# Mutations in a nanobody modelled against NADH dehydrogenase subunit E

The target was NADH dehydrogenase subunit E, or possibly one domain of it: MKKFALGTVMALATVLSAGHASAQTALKDVAHVRDGIIAVGMAYEISEQCDSIRARLFRGYSYLQSLRSHASGLGFSDDEIDAYINDDAEKDRLEGIARAQLVALGAVADDSESYCAVGRAQIAANTRVGWLLR

The starting nanobody, numbered sequentially along its chain, was: QVQLQESGGGLVQPGGSLRLSCAASGRIFSPHLMSWFRQAPGKEREFVAVAESDGDSAFYADSVQGRFTVSRDDAKNTVYLQMNSLKPEDTAVYYCAITEFGGLFSYRTYWGQGTQVTVSA

The predicted pose of the binder on its target:
């Protein structure tokens, strides 16, 4: 029986797989996903506070699905993504960030026209937030 | 909890028409999407049409644009899919879905059980 030395090929493939799997970034720290969710949240808040601006609901939904696909492409499982999406503490944290960014842009609590002005500026500049509004 | 019941599927000749209905029970929170998807044997579920709860906006997959029309009856909590000029390629199980947006960062999708549409000579 003839034997080949096959260990080198198997060891190389294992090392490559382990290297990619070990790039453990918590999903909350993936900037594309985090910043995208914040943008959706900002657009949602503008649409809730400003009667003359509407959220592009299908765009928002499709964009959130693209963020899920991005997370899957980084190697996060469906269970990890679902746990993140359903984490109430993380939702509260991201809501705080979104509201702080709206304030920095000129939104004032209980002043619906201030949200309309922010929304119009975002639409005019075609930011990610503005792209979700009409 | 929202429960969805599709009806109106069946067997139809190519070029024919069907109207699907999806009645929702339970409270639906705004804003939301009312959507139709379909799944042919051996294929992934694909988007067909969507109506937004705010305003008159509707969007369609390219394969059905101009042939299918989504509409809503808010008094009945019902979404419709009018399917005209049906082709054998439209054969699939058709699913109704409602997507509610819960606050800034989350959505929840409710699915119906599906209704079979078969287009054959």
């Amino acid at each position: 029986m003839k034997k080949f030395a096959l260990g080198t090929v198997m060891a190389l493939a294992t090392v490559l797989s382990a290297g990619h799997a070990s790039a453990q970034t918590a999903l909350k720290d993936v900037a594309h996903v985090r910043d995208g969710i914040i943008a959706v949240g900002m657009a949602y808040e503008i649409s809730e506070q400003c009667d003359s601006i509407r959220a592009r609901l299908f765009r928002g939904y499709s964009y959130l699905q693209s963020l899920r696909s991005h997370a899957s492409g980084l190697g996060f499982s469906d269970d990890e993504i679902d746990a993140y999406i359903n984490d109430d503490a993380e939702k509260d944290r991201l809501e705080g960030i979104a509201r702080a960014q709206l304030v920095a842009l000129g939104a004032v609590a209980d002043d619906s026209e201030s949200y309309c002005a922010v929304g119009r500026a975002q639409i005019a500049a075609n930011t990610r937030v503005g792209w979700l509004l009409r | 909890q929202v429960q969805l019941q599709e009806s109106g599927g069946g067997l139809v000749q190519p070029g024919g028409s069907l109207r699907l209905s999806c009645a929702a029970s339970g409270r639906i929170f705004s804003p939301h999407l009312m959507s139709w998807f379909r799944q042919a044997p051996g294929k992934e579920r694909e988007f067909v049409a969507v109506a937004e709860s705010d305003g008159d906006s509707a969007f369609y997959a390219d394969s059905v644009q101009g042939r299918f029309t989504v509409s809503r009856d808010d008094a009945k909590n019902t979404v419709y899919l009018q399917m005209n000029s049906l082709k054998p390629e439209d054969t699939a199980v058709y699913y109704c879905a409602i997507t509610e947006f819960g606050g800034l960062f989350s959505y929840r999708t409710y699915w119906g059980q599906g209704t079979q549409v078969t287009v054959s000579a």

All structures and binding outcomes described here were computed predictions, not measurements.

## Ser57→Pro

Ser57→Pro, in CDR2, was predicted to be neutral. The serine had hydrogen-bonded to the target's Arg134, whereas proline kept no stable contact, and binder Leu33 lost touch with target Tyr61. New contacts may have compensated: binder Asp54 formed a salt bridge with target Arg54, and binder Asp56 rested against Arg134. The starting design remained the current lead.

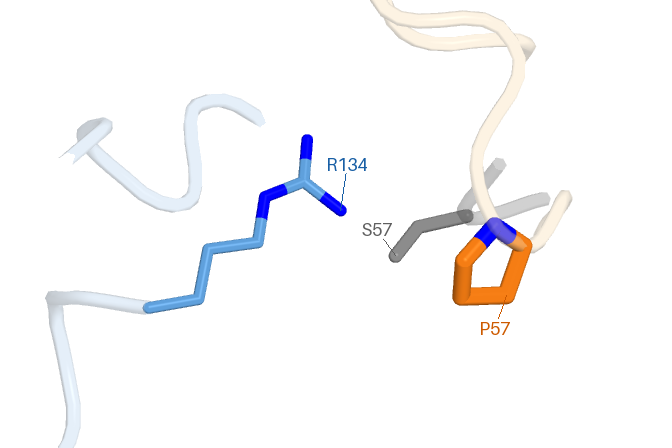
Ser57→Pro near target Arg134, with the old binder laid onto the new pose; the old side chain is gray, the new one orange and target residues blue. In every panel, a dashed line is a polar contact in that particular model; the text goes by what most predictions agree on, which may be fewer bonds.

## Leu33→Val

With Leu33→Val in CDR1, the modelled interaction became far weaker. The leucine had nestled against the target's Leu57, Phe58 and Tyr61, and the variant could not be placed reliably on the target. Valine is also hydrophobic, but its shorter, β-branched side chain probably could not fill this patch. Leu33 was retained.

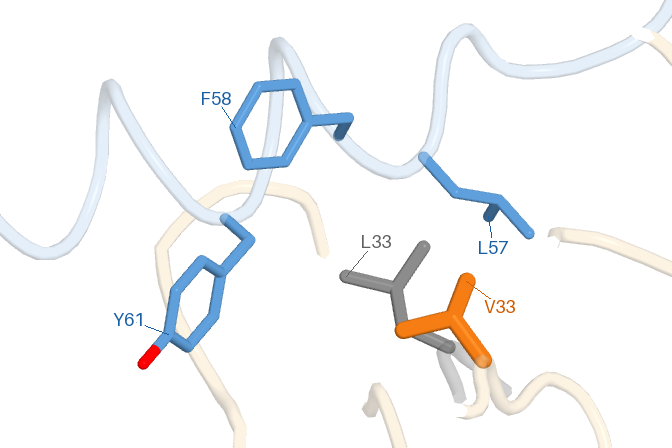
Leu33→Val, laid onto the earlier design's pose, with target Leu57, Phe58 and Tyr61.

## Asp54→Asn

The CDR2 mutation Asp54→Asn was expected to enhance affinity. Aspartate had only grazed the target's Arg54, Leu57 and Arg134. Asparagine made a backbone hydrogen bond to Arg54, hydrogen-bonded to the backbone of target Ala55 and lay against Leu57. A neutral amide can donate hydrogen bonds as well as accept them, which may have suited this target loop better than a carboxylate. This design became the current lead.

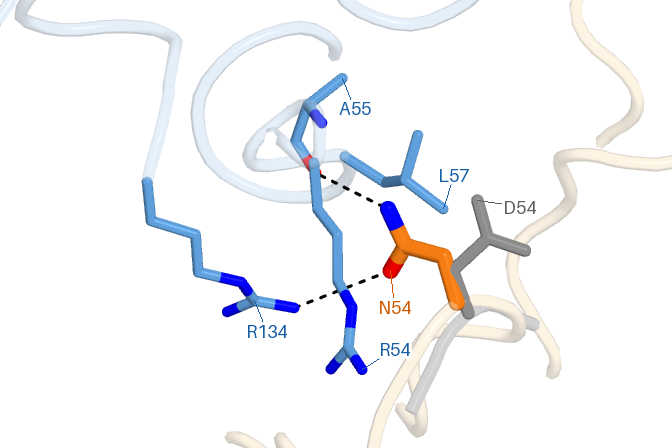
Asp54→Asn with target Arg54, Ala55, Leu57 and Arg134.

## Glu52→Tyr/Phe105→Leu

The design carrying Glu52→Tyr/Phe105→Leu was predicted to bind far worse, and was set aside. In CDR2, Glu52 had hydrogen-bonded to the backbone of target Leu57 and Phe58, contacted Leu57 and formed a salt bridge with Arg134. In CDR3, Phe105 had leaned on target Ile37, Lys91 and Leu94. The variant yielded no dependable binding geometry, and this design alone could not show which mutation was responsible.

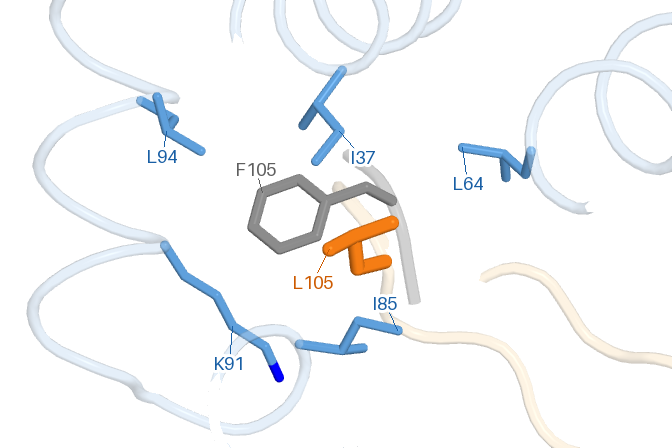
Phe105→Leu in the double mutant, laid onto the earlier design's pose, with target Ile37, Leu64, Ile85, Lys91 and Leu94.

## Ser53→Asp

Ser53→Asp, in CDR2, was predicted to weaken binding and was not kept. Both side chains merely brushed the target's Leu57, so the contacts did not explain the result. An extra negative charge beside the binder's own Glu52 may have been unfavorable.

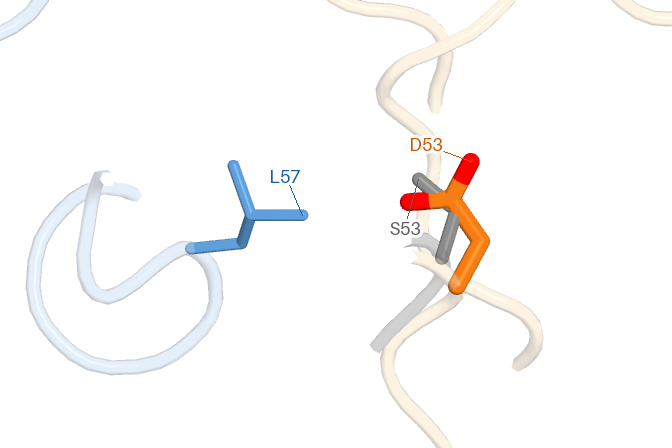
Ser53→Asp beside target Leu57.

## Ser57→Phe

Predicted affinity was essentially unchanged by Ser57→Phe, and the current lead stood. The CDR2 serine's hydrogen bond to target Arg134 gave way to packing between the aromatic ring and that arginine. Since proline had also been tolerated here, the hydrogen bond appeared dispensable.

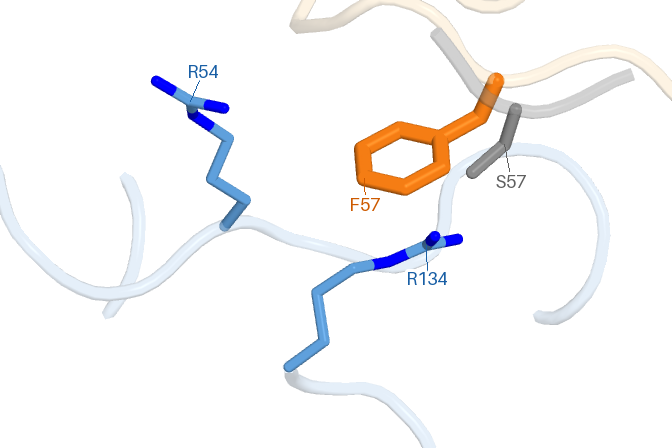
Ser57→Phe with target Arg54 and Arg134.

## Ser53→Glu

Ser53→Glu was expected to reduce affinity greatly. Glutamate lost even the serine's marginal contact with target Leu57. The neighboring binder residue Asn54 also lost its hydrogen bonds to target Arg54 and Ala55 and its packing against Leu57, although binder Asp56 gained a salt bridge with Arg54. Both acidic replacements thus fared poorly, suggesting that added charge or bulk here unsettled CDR2. Ser53 stayed.

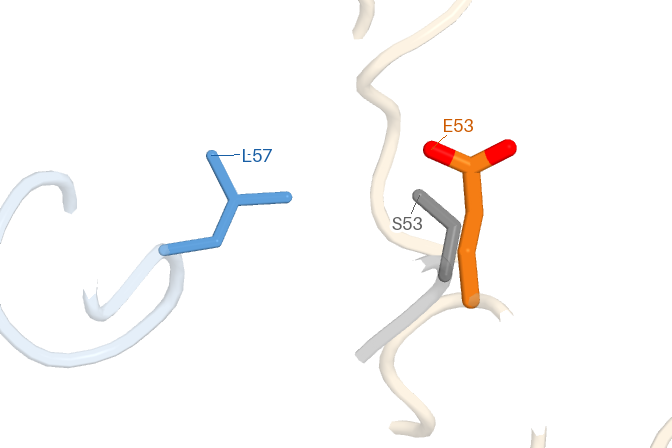
Ser53→Glu beside target Leu57.

## Ser106→Asp

In CDR3, Ser106→Asp was predicted to be neutral and was not adopted. Serine had scarcely reached the target's Lys91, whereas aspartate lay against it and formed a salt bridge. Ion pairs at a protein surface often do little more than repay the cost of shedding water, which may have been the case here.

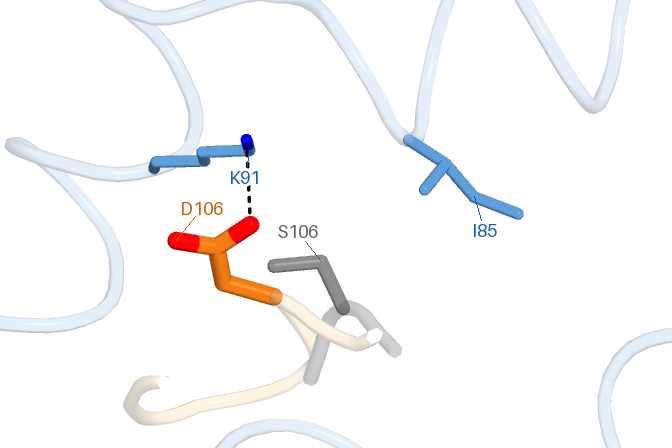
Ser106→Asp with target Ile85 and Lys91.

## Phe105→Leu

On its own, Phe105→Leu left the modelled interaction about as strong as that of the current lead, which kept its place. Leucine contacted the same target residues as phenylalanine, namely Ile37, Lys91 and Leu94, so an aromatic ring seemed unnecessary in this arrangement of CDR3. The result also pointed to Glu52→Tyr as the likely source of the double mutant's large loss, since tyrosine could not supply the glutamate's charge or its compact hydrogen-bonding group.

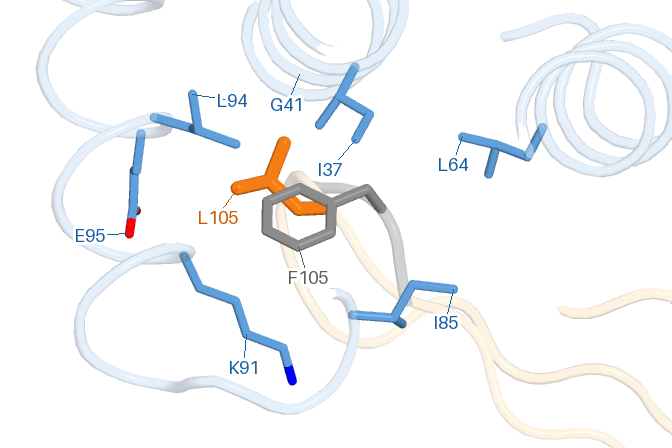
Phe105→Leu with target Ile37, Gly41, Leu64, Ile85, Lys91, Leu94 and Glu95.

## Ser30→Arg/Pro31→Leu

The CDR1 pair Ser30→Arg/Pro31→Leu was predicted to strengthen binding. Ser30 had made no lasting contact, but the long, positively charged arginine reached the target's Glu48 and formed a salt bridge. Leu31 sat against target Tyr44 and Leu57, as proline had, perhaps fitting them more closely. Neither mutation was tested alone, so the credit could not be divided. Both were carried into the new lead.

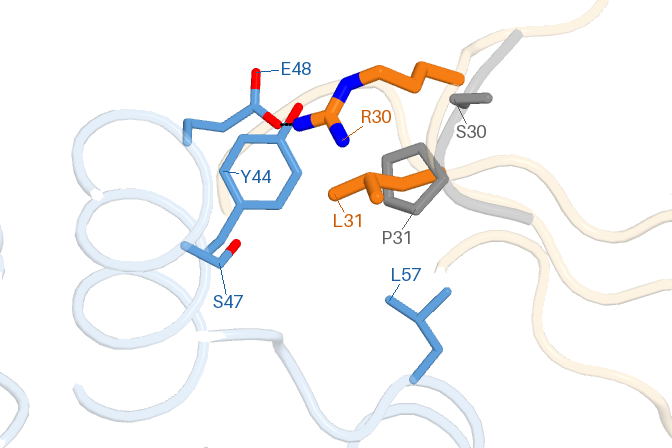
Ser30→Arg/Pro31→Leu with target Tyr44, Ser47, Glu48 and Leu57.

## Leu104→Ile

Leu104→Ile, in CDR3, made no appreciable difference to predicted binding. Both isomers contacted the target's Gly41 and Glu95, with isoleucine touching Tyr44 where leucine had touched Leu94. These helical surfaces apparently accepted either shape of aliphatic side chain, and the current lead kept Leu104.

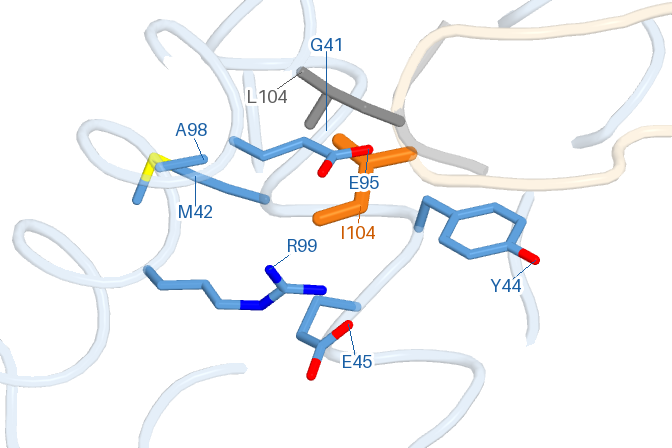
Leu104→Ile with target Gly41, Met42, Tyr44, Glu45, Glu95, Ala98 and Arg99.

## Gly103→Pro

The modelled interaction grew stronger with Gly103→Pro in CDR3. Glycine had only skimmed the target's Tyr44, whereas the proline ring settled against it. Binder Phe105 also shifted, leaving target Ile37 and Leu94 for Val40 and Leu57. Proline packs well against aromatic rings and restricts the backbone, so added contact and a stiffer loop may both have helped. This design took over as the current lead.

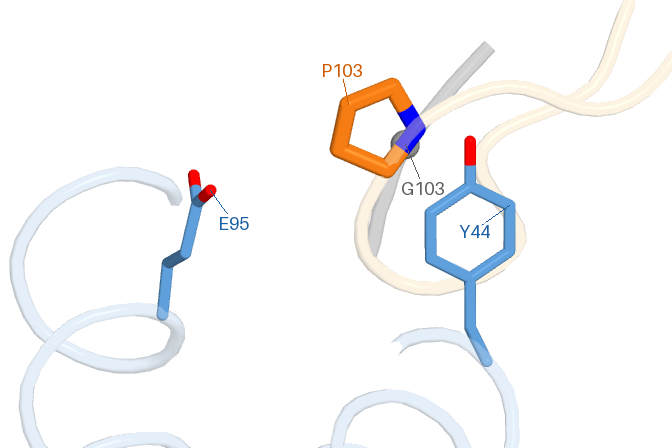
Gly103→Pro with target Tyr44 and Glu95.

## Gly55→Ser

Gly55→Ser, in CDR2, was predicted to be beneficial and was incorporated into the current lead. Glycine had been in faint contact with the target's Arg54, and serine was in similarly faint contact with Arg134. These contacts did not account for the gain, although serine may have steadied the loop.

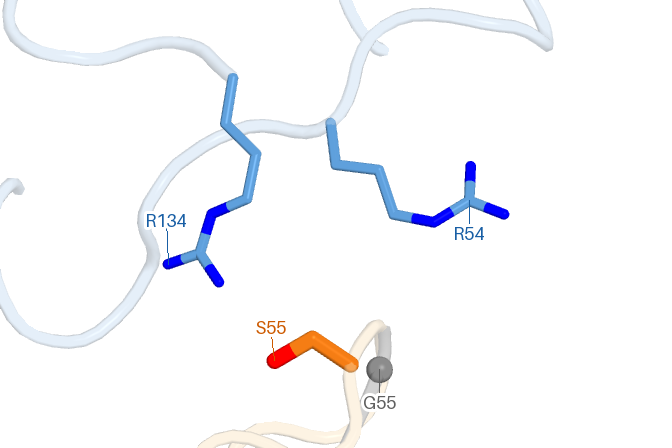
Gly55→Ser with target Arg54 and Arg134.

## Gly102→Gln

A design with Gly102→Gln in CDR3 was predicted to bind worse and was not taken forward. Like glycine, glutamine hardly met the target's Tyr44, but the nearby contacts rearranged. Binder Phe105 moved from target Val40, Tyr44 and Ala55 to Ile37 and Lys91, while binder Leu104 gained contact with target Gly41. A side chain here may have disfavored the loop shape held by the current lead.

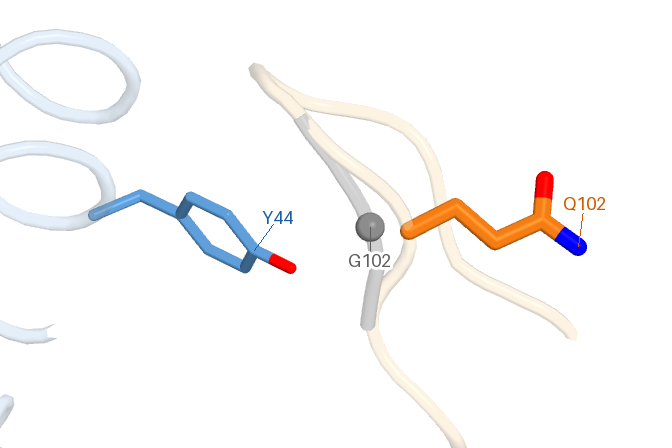
Gly102→Gln beside target Tyr44.

## Leu33→Arg

Leu33→Arg was predicted to be strongly deleterious, so the leucine stayed. No reliable complex emerged once this CDR1 contact with target Leu57, Phe58 and Tyr61 was replaced. Arginine would have pushed a long, charged group into a hydrophobic patch. Taken with the valine result, this suggested that the site needed both leucine's nonpolar character and its shape.

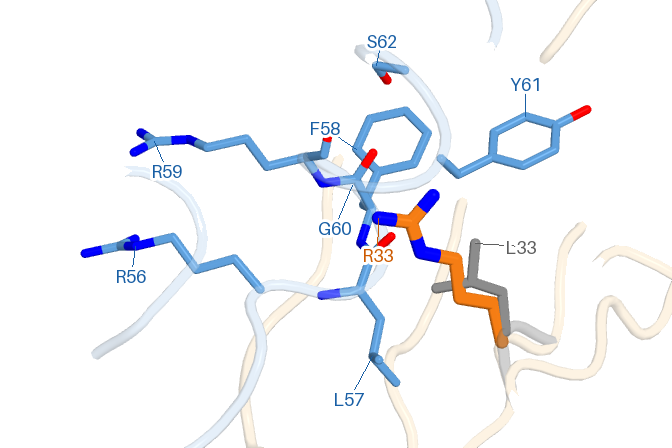
Leu33→Arg, laid onto the earlier design's pose, with target Arg56, Leu57, Phe58, Arg59, Gly60, Tyr61 and Ser62.

## Gly102→Ala

Gly102→Ala was expected to reduce affinity and was not retained. Alanine, like glycine, made only glancing contact with the target's Tyr44, and binder Phe105 again lost target Ala55. Since even a methyl group was unfavorable, CDR3 probably relied on glycine's backbone freedom or small size at this position.

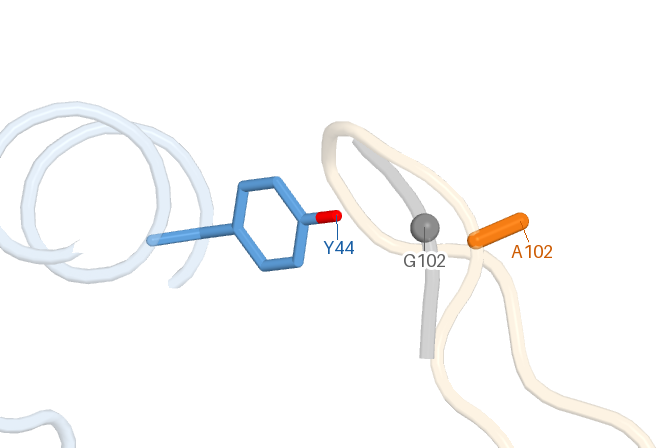
Gly102→Ala beside target Tyr44.

## The final design

The best design carried Ser30→Arg/Pro31→Leu/Asp54→Asn/Gly55→Ser/Gly103→Pro. It was predicted to bind far better than the starting nanobody, and its interface was modelled with confidence.

Its sequence was: QVQLQESGGGLVQPGGSLRLSCAASGRIFRLHLMSWFRQAPGKEREFVAVAESNSDSAFYADSVQGRFTVSRDDAKNTVYLQMNSLKPEDTAVYYCAITEFGPLFSYRTYWGQGTQVTVSA

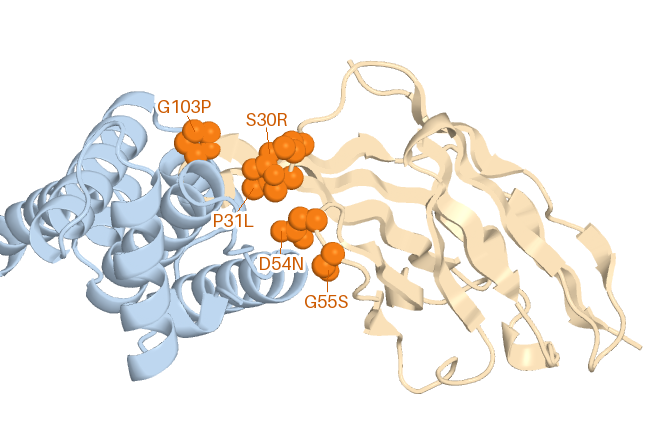
The whole final complex, with the target pale blue, the binder pale orange and side chains that differ from the start as orange spheres.

## What the predictions favored

The predictions favored close hydrophobic cover of the target's Leu57, Phe58 and Tyr61. Binder Leu33 spanned this patch, supported by Phe47, Val50 and Phe59 against Phe58, and by Thr99, Phe101 and Tyr107 against Tyr61, although those supporting positions were never varied.

Beside the patch, the models favored polar groups that engaged the target's backbone. Binder Glu52 bonded to Leu57 and Phe58 while pairing with Arg134, and neutral Asn54 bonded to Arg54 and Ala55, with serine preferred to glycine at binder position 55. In CDR1, Arg30 and Leu31 were favored as a pair, facing target Glu48 and Tyr44.

In CDR3, the preferred arrangement was a flexible Gly102, then Pro103 against target Tyr44, then sizeable hydrophobic residues at 104 and 105 against the target's helices. Conservative swaps at 104 and 105 were tolerated, though tested only before proline was introduced. Changes at binder position 57 and a salt bridge from position 106 brought no predicted gain.

The predictions argued against a shorter or charged residue at binder position 33, acidic residues at 53, replacement of Gly102 and, probably, the loss of Glu52.